Substitutions in a minibinder against Pelagibacter ubique ribonuclease HII

Target, ribonuclease HII: MKILAGVDEVGRGSLIGPVYAAAVILNNSIDKKLLKDSKTLTKDKREELEKYIKKNSIWAIGQASTKEIEKINILHASLLAMKRAILKLKIKPSLVLIDGNKLPDLKNYKLEYVIKGDQKIPSISAASIIAKVSRDKFITKLSKEFNNYGWDTNSGYGTKEHLKAIKQFGITKYHRKTFSPISDLL

Starting binder, 67 residues: SEEEEKLKNALMFKAAELASAPDDPDWDDVERKLRRFVKKIAKTDDQKRFLEKAAREFVRQARERSQ

The two are predicted to dock like this:
């Protein structure tokens, strides 16, 4: 039986928080035309699409913490998050297609990478959407506790306003200390 | 065939639902419920045999991964 999973990650370029990954096996009945580039959708539309995908797929989320990013760097933390997502799937995929150009170290699975896979492969596009919505919800929750950094709009990325807030209020325990410009302040 | 793929897809999603128990699943119960589901959706004896084989494989793999 051929069971295809798509995998993507989000949050690699953010200055704060964990990197997230999702693994998704789509129901054959899903309307693949609805799987749009998540970057062009409004927040509300993306959340609606995420709910539709979750209802019509077998999915799992993996993450790697800020501490893990500091220990093993962002590349390996991203791969670890992907590995965790794949291992949490309730159905074992016979083929896993992974966005990007690197593969996690995962025995007993058939893995292939797909450059720009989120644009080419529906299950990778779905994984991108789930990972994005999931991480954004977590970051928004943090923004209520740490409300001077604009995280609810910038998702922790290094916007002008985020960098200005870092200079004014300092870093938090969620800032990735090894990332420039954070590392320049320490 | 297209019909067999649709039935197998439905069975796969049923298996995933049953495997989502909060604790260790009772795998004998999961298999029993999958066989009951096969009886519900299969229209021919050939379809029943095909789906029963797929159901056993889903459970076997899930048991192996839970160890």
């Amino acid at each position: 039986m051929k069971i295809l999973a798509g995998v993507d990650e989000v949050g690699r370029g953010s200055l704060i928080g964990p990197v997230y990954a999702a693994a998704v096996i789509l129901n054959n009945s899903i309307d693949k035309k609805l799987l749009k580039d998540s970057k062009t959708l409004t927040k509300d539309k993306r959340e609606e699409l995420e709910k539709y995908i979750k209802k019509n797929s077998i999915w799992a989320i993996g993450q790697a913490s800020t501490k893990e990013i500091e220990k093993i760097n962002i590349l390996h933390a991203s791969l670890l998050a992907m590995k965790r997502a794949i291992l949490k799937l309730k159905i074992k995929p016979s083929l896993v297609l992974i966005d990007g150009n690197k593969l996690p170290d995962l025995k007993n699975y058939k893995l292939e990478y797909v450059i720009k896979g989120d644009q080419k492969i529906p299950s990778i596009s779905a994984a991108s959407i789930i990972a994005k919505v999931s991480r954004d919800k977590f970051i928004t929750k943090l923004s209520k506790e740490f409300n001077n950094y604009g995280w609810d709009t910038n998702s922790g990325y290094g916007t002008k306003e985020h960098l200005k807030a870092i200079k004014q209020f300092g870093i938090t325990k969620y800032h990735r200390k090894t990332f420039s410009p954070i590392s320049d302040l320490l | 065939s297209e019909e067999e793929e649709k039935l197998k897809n439905a069975l796969m999603f049923k298996a995933a639902e049953l495997a989502s128990a909060p604790d260790d699943p009772d795998w004998d119960d999961v298999e029993r419920k999958l066989r009951r589901f096969v009886k519900k959706i299969a229209k021919t004896d050939d379809q029943k045999r095909f789906l029963e084989k797929a159901a056993r494989e889903f459970v076997r793999q899930a048991r192996e991964r839970s160890q």

The binder met the target through its first and third helices. Binder Met12, Ala16 and Phe58 lay against a hydrophobic patch formed by target Ile3, Ile25, Ile58 and Ile91, with Phe13 alongside. On either flank, binder Asn9 hydrogen-bonded to target Asn27 and Asn28, and binder Arg65 to target Tyr109 and the Leu87 and Leu89 backbone.

All structures and binding effects were predicted from computer models, not measured. Each mutant carried substitutions in the binder and was compared with the working design, the best one up to that point.

1. Phenylalanine 13 to isoleucine, with lysine 39 to glutamate, ranked worse. Phe13 had rested against target Leu26, Asn27 and Asn56 through Ile58, while Lys39, on the second helix, had no regular contact. The mutant could not be placed reliably on the target, leaving both the smaller side chain and the charge reversal as possible causes.

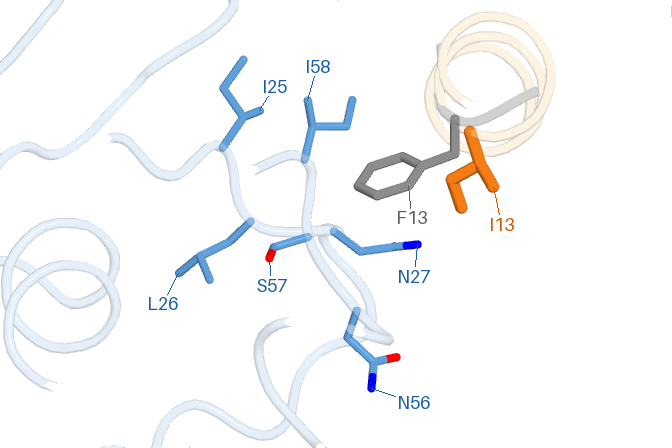
Phenylalanine 13 to isoleucine, overlaid on the earlier pose, with the old side chain gray, the new one orange and target residues including Leu26, Asn27 and Ile58 blue. Each close-up shows one of several predicted models, with close polar atoms joined by dashes; the text follows the consensus of the predictions, so the two can differ.

2. Changing phenylalanine 13 to methionine and arginine 65 to histidine was expected to hurt binding. No dependable pose emerged. Histidine is probably too short to reproduce the hydrogen bonds from Arg65 to the target backbone and Tyr109, but the loss of the Phe13 ring may also have mattered.

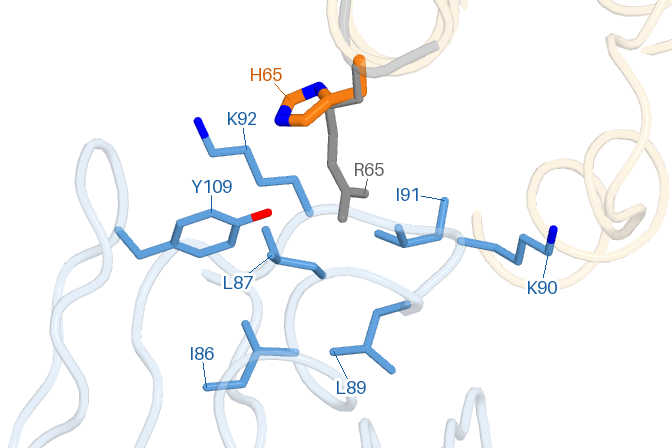
Arginine 65 to histidine, overlaid on the earlier pose, near target Leu87, Leu89, Lys92 and Tyr109.

3. A lower ranking followed alanine 16 to methionine with arginine 65 to tryptophan. Ala16 had sat against target Ile58 and Ile91, where a long side chain might crowd the interface, and tryptophan lacks arginine's flexible reach and multiple hydrogen-bond donors. The pose was uncertain, so neither explanation could be checked.

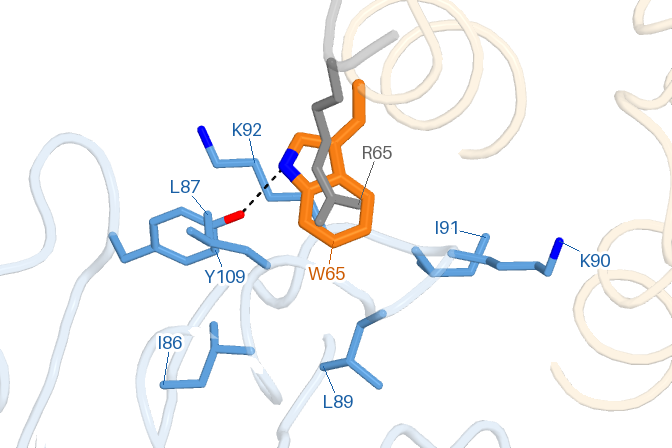
Arginine 65 to tryptophan, with target Leu87, Leu89, Lys92 and Tyr109.

4. Lysine 8 to alanine, combined with phenylalanine 13 to isoleucine, ranked worse and gave no trustworthy pose. Lys8 had lain against target Met1, so both substitutions trimmed side chains at the interface, plausibly leaving too little contact. The starting binder remained the working design.

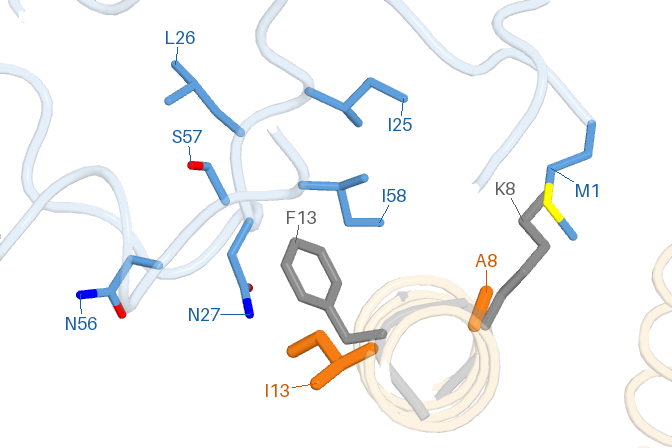
Lysine 8 to alanine and phenylalanine 13 to isoleucine, overlaid on the earlier pose, near target Met1, Asn27 and Ile58.

5. The mutant with lysine 6 to asparagine and glutamate 17 to histidine ranked better and became the working design. Neither original residue had a consistent target contact. Asn6 only grazed target Asn28 and His17 made no lasting contact, so the contacts did little to explain the gain.

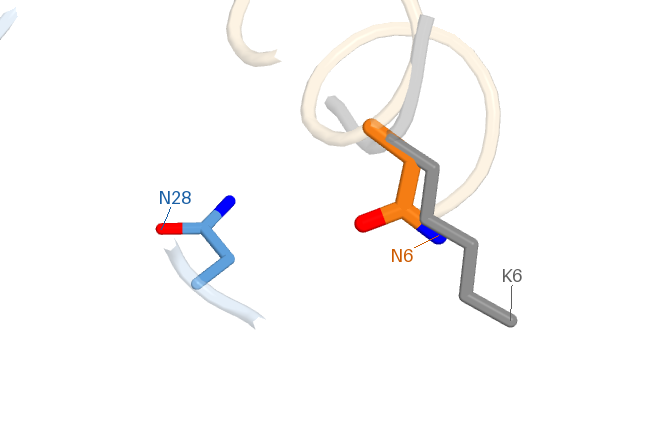
Lysine 6 to asparagine, beside target Asn28.

6. Asparagine 9 to leucine, with alanine 15 to isoleucine, ranked about level and was not kept. Leu9 gave up the hydrogen bonds to target Asn27 and Asn28 and leaned on Met1 instead, while position 15 lost its faint contact with target Ile91. The first helix shed some packing, but binder Gln61 gained a hydrogen bond to the target Lys92 backbone and Arg65 settled against target Leu89 and Lys90. These shifts may have offset one another.

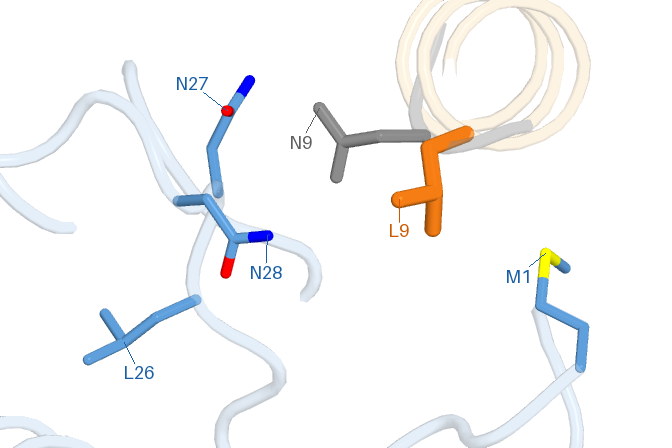
Asparagine 9 to leucine, with target Met1, Asn27 and Asn28.

7. Alanine 16 to valine together with isoleucine 41 to arginine was expected to help, and both were carried forward. Val16 met the same target residues as alanine, Ile58 and Ile91, and may have filled the hydrophobic space more fully. Position 41 stayed clear of the target, though an indirect effect was possible. Binder Asn6 and Asn9 gained hydrogen bonds to target Asn28, and Asn9 traded its bond to Asn27 for one to the Leu26 backbone.

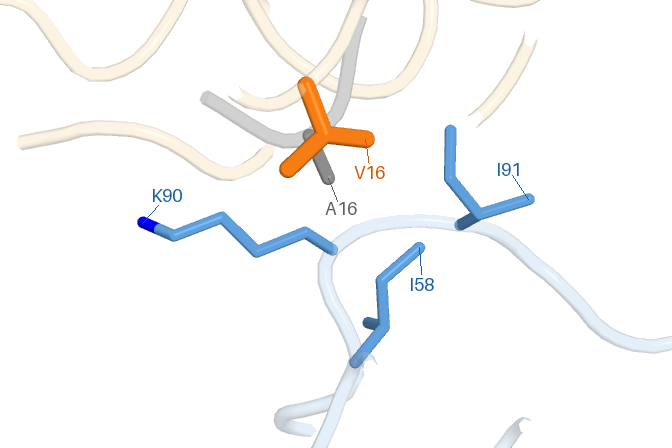
Alanine 16 to valine, with target Ile58, Lys90 and Ile91.

8. Methionine 12 to aspartate, with glutamine 61 to tyrosine, ranked far worse, and no reliable pose was found. Met12 had nestled among target Ile3, Ile58 and Ile91, where burying a negative charge would likely be costly. Tyrosine also replaced the amide that had bonded to the target Lys92 backbone, so either substitution could have contributed.

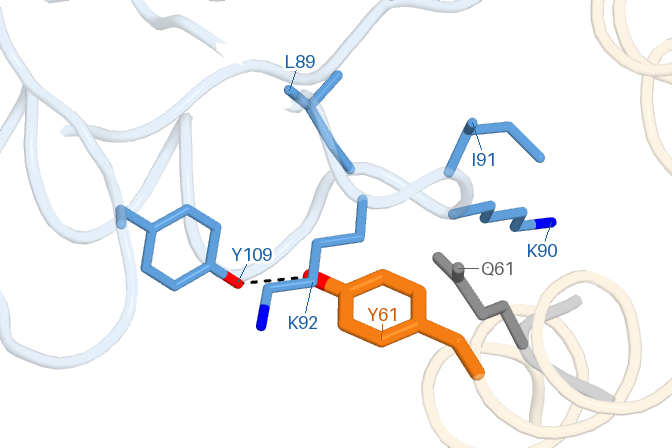
Glutamine 61 to tyrosine, near target Lys90, Ile91 and Lys92.

9. Phenylalanine 13 to isoleucine, paired with alanine 62 to isoleucine, ranked far higher and became the working design. Ile62 packed against target Lys90 and Ile91, which alanine had hardly reached. Ile13 kept target Asn27, Ser57 and Ile58 and exchanged Leu26 for Asn56. Binder His17 now bonded to the target Lys54 backbone and lay against Lys55, and Met12 reached target Met1, although Asn9, Phe58 and Arg65 each gave up some contact. Ile13 had also appeared in mutants 1 and 4, which ranked worse, so its value may depend on its partner or on the substitutions accumulated since.

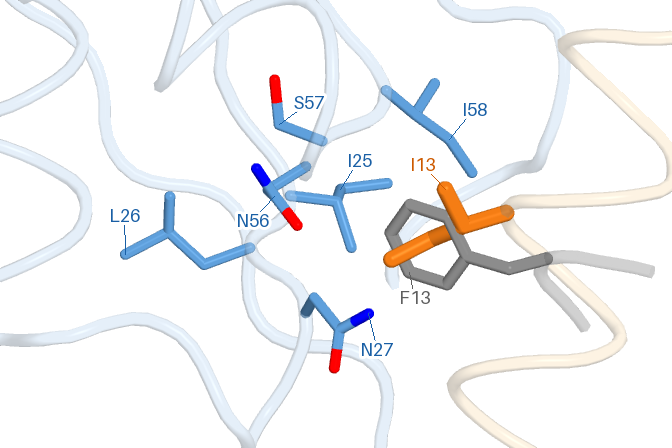
Phenylalanine 13 to isoleucine, with target Leu26, Asn27, Asn56, Ser57 and Ile58.

10. Asparagine 9 to glutamate and valine 16 to isoleucine were together expected to hurt binding severely. The mutant had no credible pose. Asn9 had bonded to the target Leu26 and Asn28 backbone, and glutamate cannot donate hydrogen bonds as an amide does. Isoleucine may also have overfilled the space by target Ile58, Lys90 and Ile91.

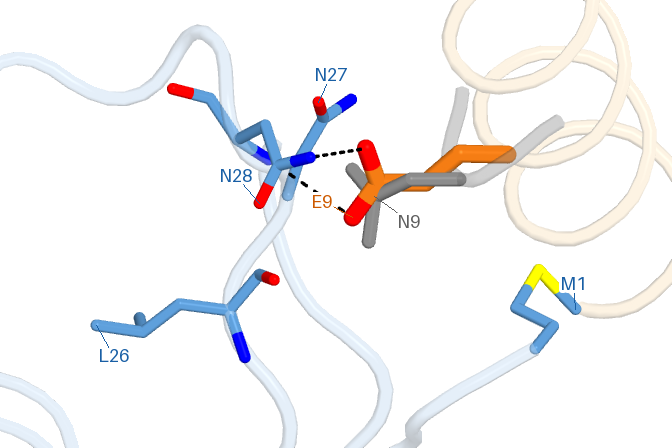
Asparagine 9 to glutamate, near target Leu26, Asn27 and Asn28.

11. The ranking was essentially unchanged by alanine 21 to glutamate with serine 66 to threonine, and neither was kept. Position 21 made no regular contact with either side chain, and Thr66 merely brushed target Lys90, as serine had.

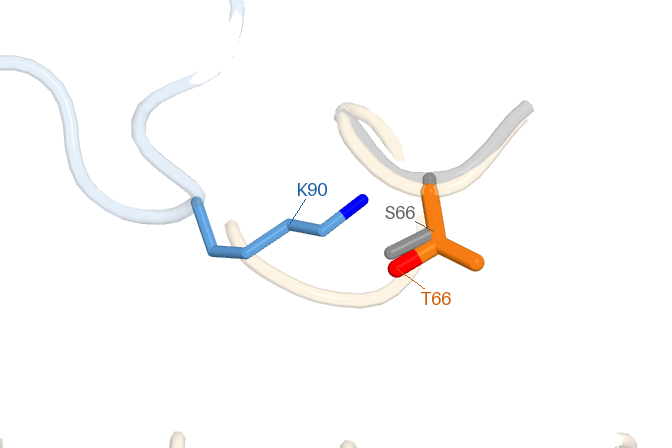
Serine 66 to threonine, beside target Lys90.

12. Lysine 33 to arginine plus valine 38 to isoleucine ranked about the same as the working design, which was retained. Both were conservative substitutions on the second helix, and neither position engaged the target before or after.

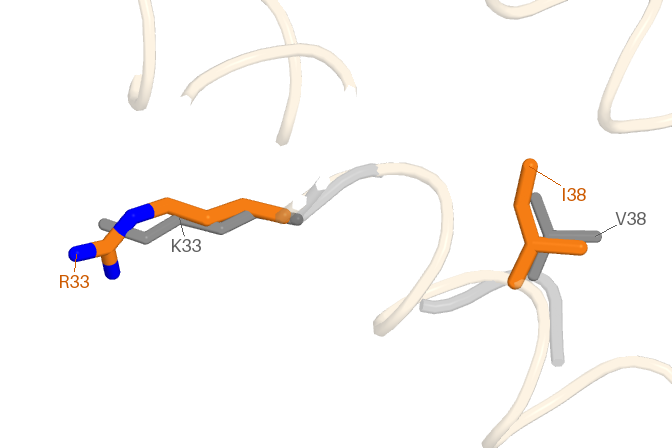
Lysine 33 to arginine and valine 38 to isoleucine, with no target residue near enough to show.

13. With glutamate 5 to lysine and asparagine 9 to leucine, the binder ranked lower. Leu9 still lay against target Asn27 and Asn28 but could not make asparagine's bonds to the target backbone. Lys5 kept a marginal contact with target Met1 and lost one with Asn28. The missing bonds were a plausible cause, although mutant 6 had tolerated Leu9 in a different setting.

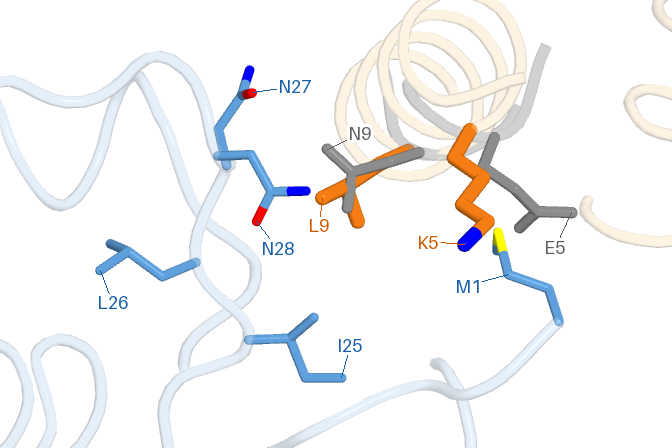
Glutamate 5 to lysine and asparagine 9 to leucine, with target Met1, Leu26, Asn27 and Asn28.

14. Asparagine 6 to glutamate, with serine 66 to threonine, ranked worse. Glu6 lost the hydrogen bond to target Asn28 and made no stable contact in its place, while binder Arg65 regained a bond to the target Leu87 backbone. Thr66 again only skimmed target Lys90. Its presence in the neutral mutant 11 suggested that position 6 was the likelier cause.

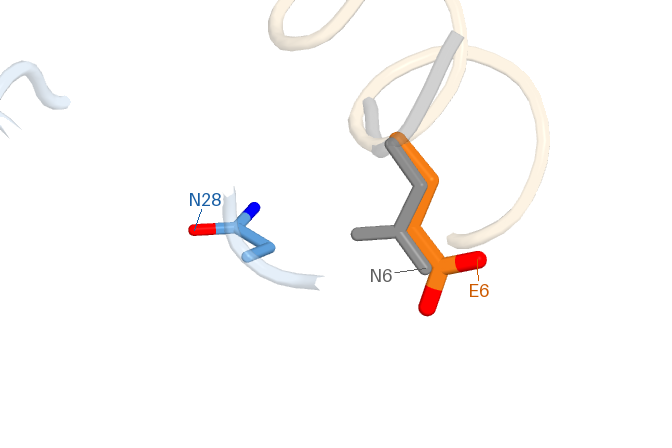
Asparagine 6 to glutamate, beside target Asn28.

15. Asparagine 9 to leucine, combined with valine 16 to methionine, ranked far lower. Leu9 again lacked the backbone hydrogen bonds, while Met16 kept contact with target Ile58, Lys90 and Ile91. Binder Gln61 and Ile62 both lost target Ile91, and Gln61 lost its bond to Lys92, although Arg65 gained one to the target Lys90 backbone. The longer methionine may have pushed the third helix away, but its effect was not isolated.

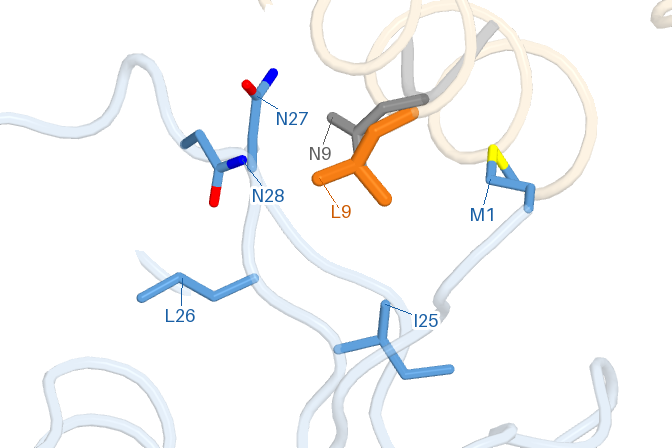
Asparagine 9 to leucine, with target Leu26, Asn27 and Asn28.

Mutant 9 was the best design overall, ranking far above the start with a confidently predicted interface. It carried Asn6, Ile13, Val16, His17, Arg41 and Ile62.

Final binder: SEEEENLKNALMIKAVHLASAPDDPDWDDVERKLRRFVKKRAKTDDQKRFLEKAAREFVRQIRERSQ

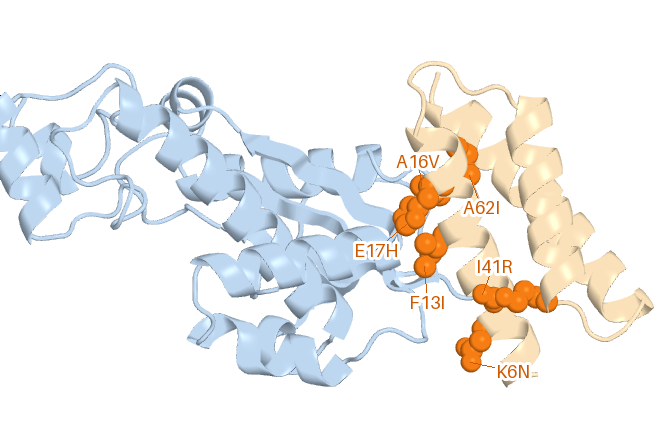
The final complex, with the target pale blue, the binder pale orange and side chains that differ from the start as orange spheres.

The predictions favored a closely fitted hydrophobic center on target Ile3, Ile58 and Ile91. The binder supplied it with Met12, Phe58 and compact branched side chains at 13, 16 and 62. Around it, they favored hydrogen-bonding residues, many directed at the target backbone. Binder Asn6 and Asn9 served the loop from Leu26 to Asn28, His17 reached Lys54 and Ser57, Gln61 reached Lys92, and Arg65 spanned Leu89 and Tyr109.

The predictions disfavored mutants with acidic residues at 6, 9 or 12, side chains larger than valine at 16, or rings at 61 or 65. Leucine at 9 was neutral at best. Because every substitution was tested in a pair, these preferences remained inferences about individual positions.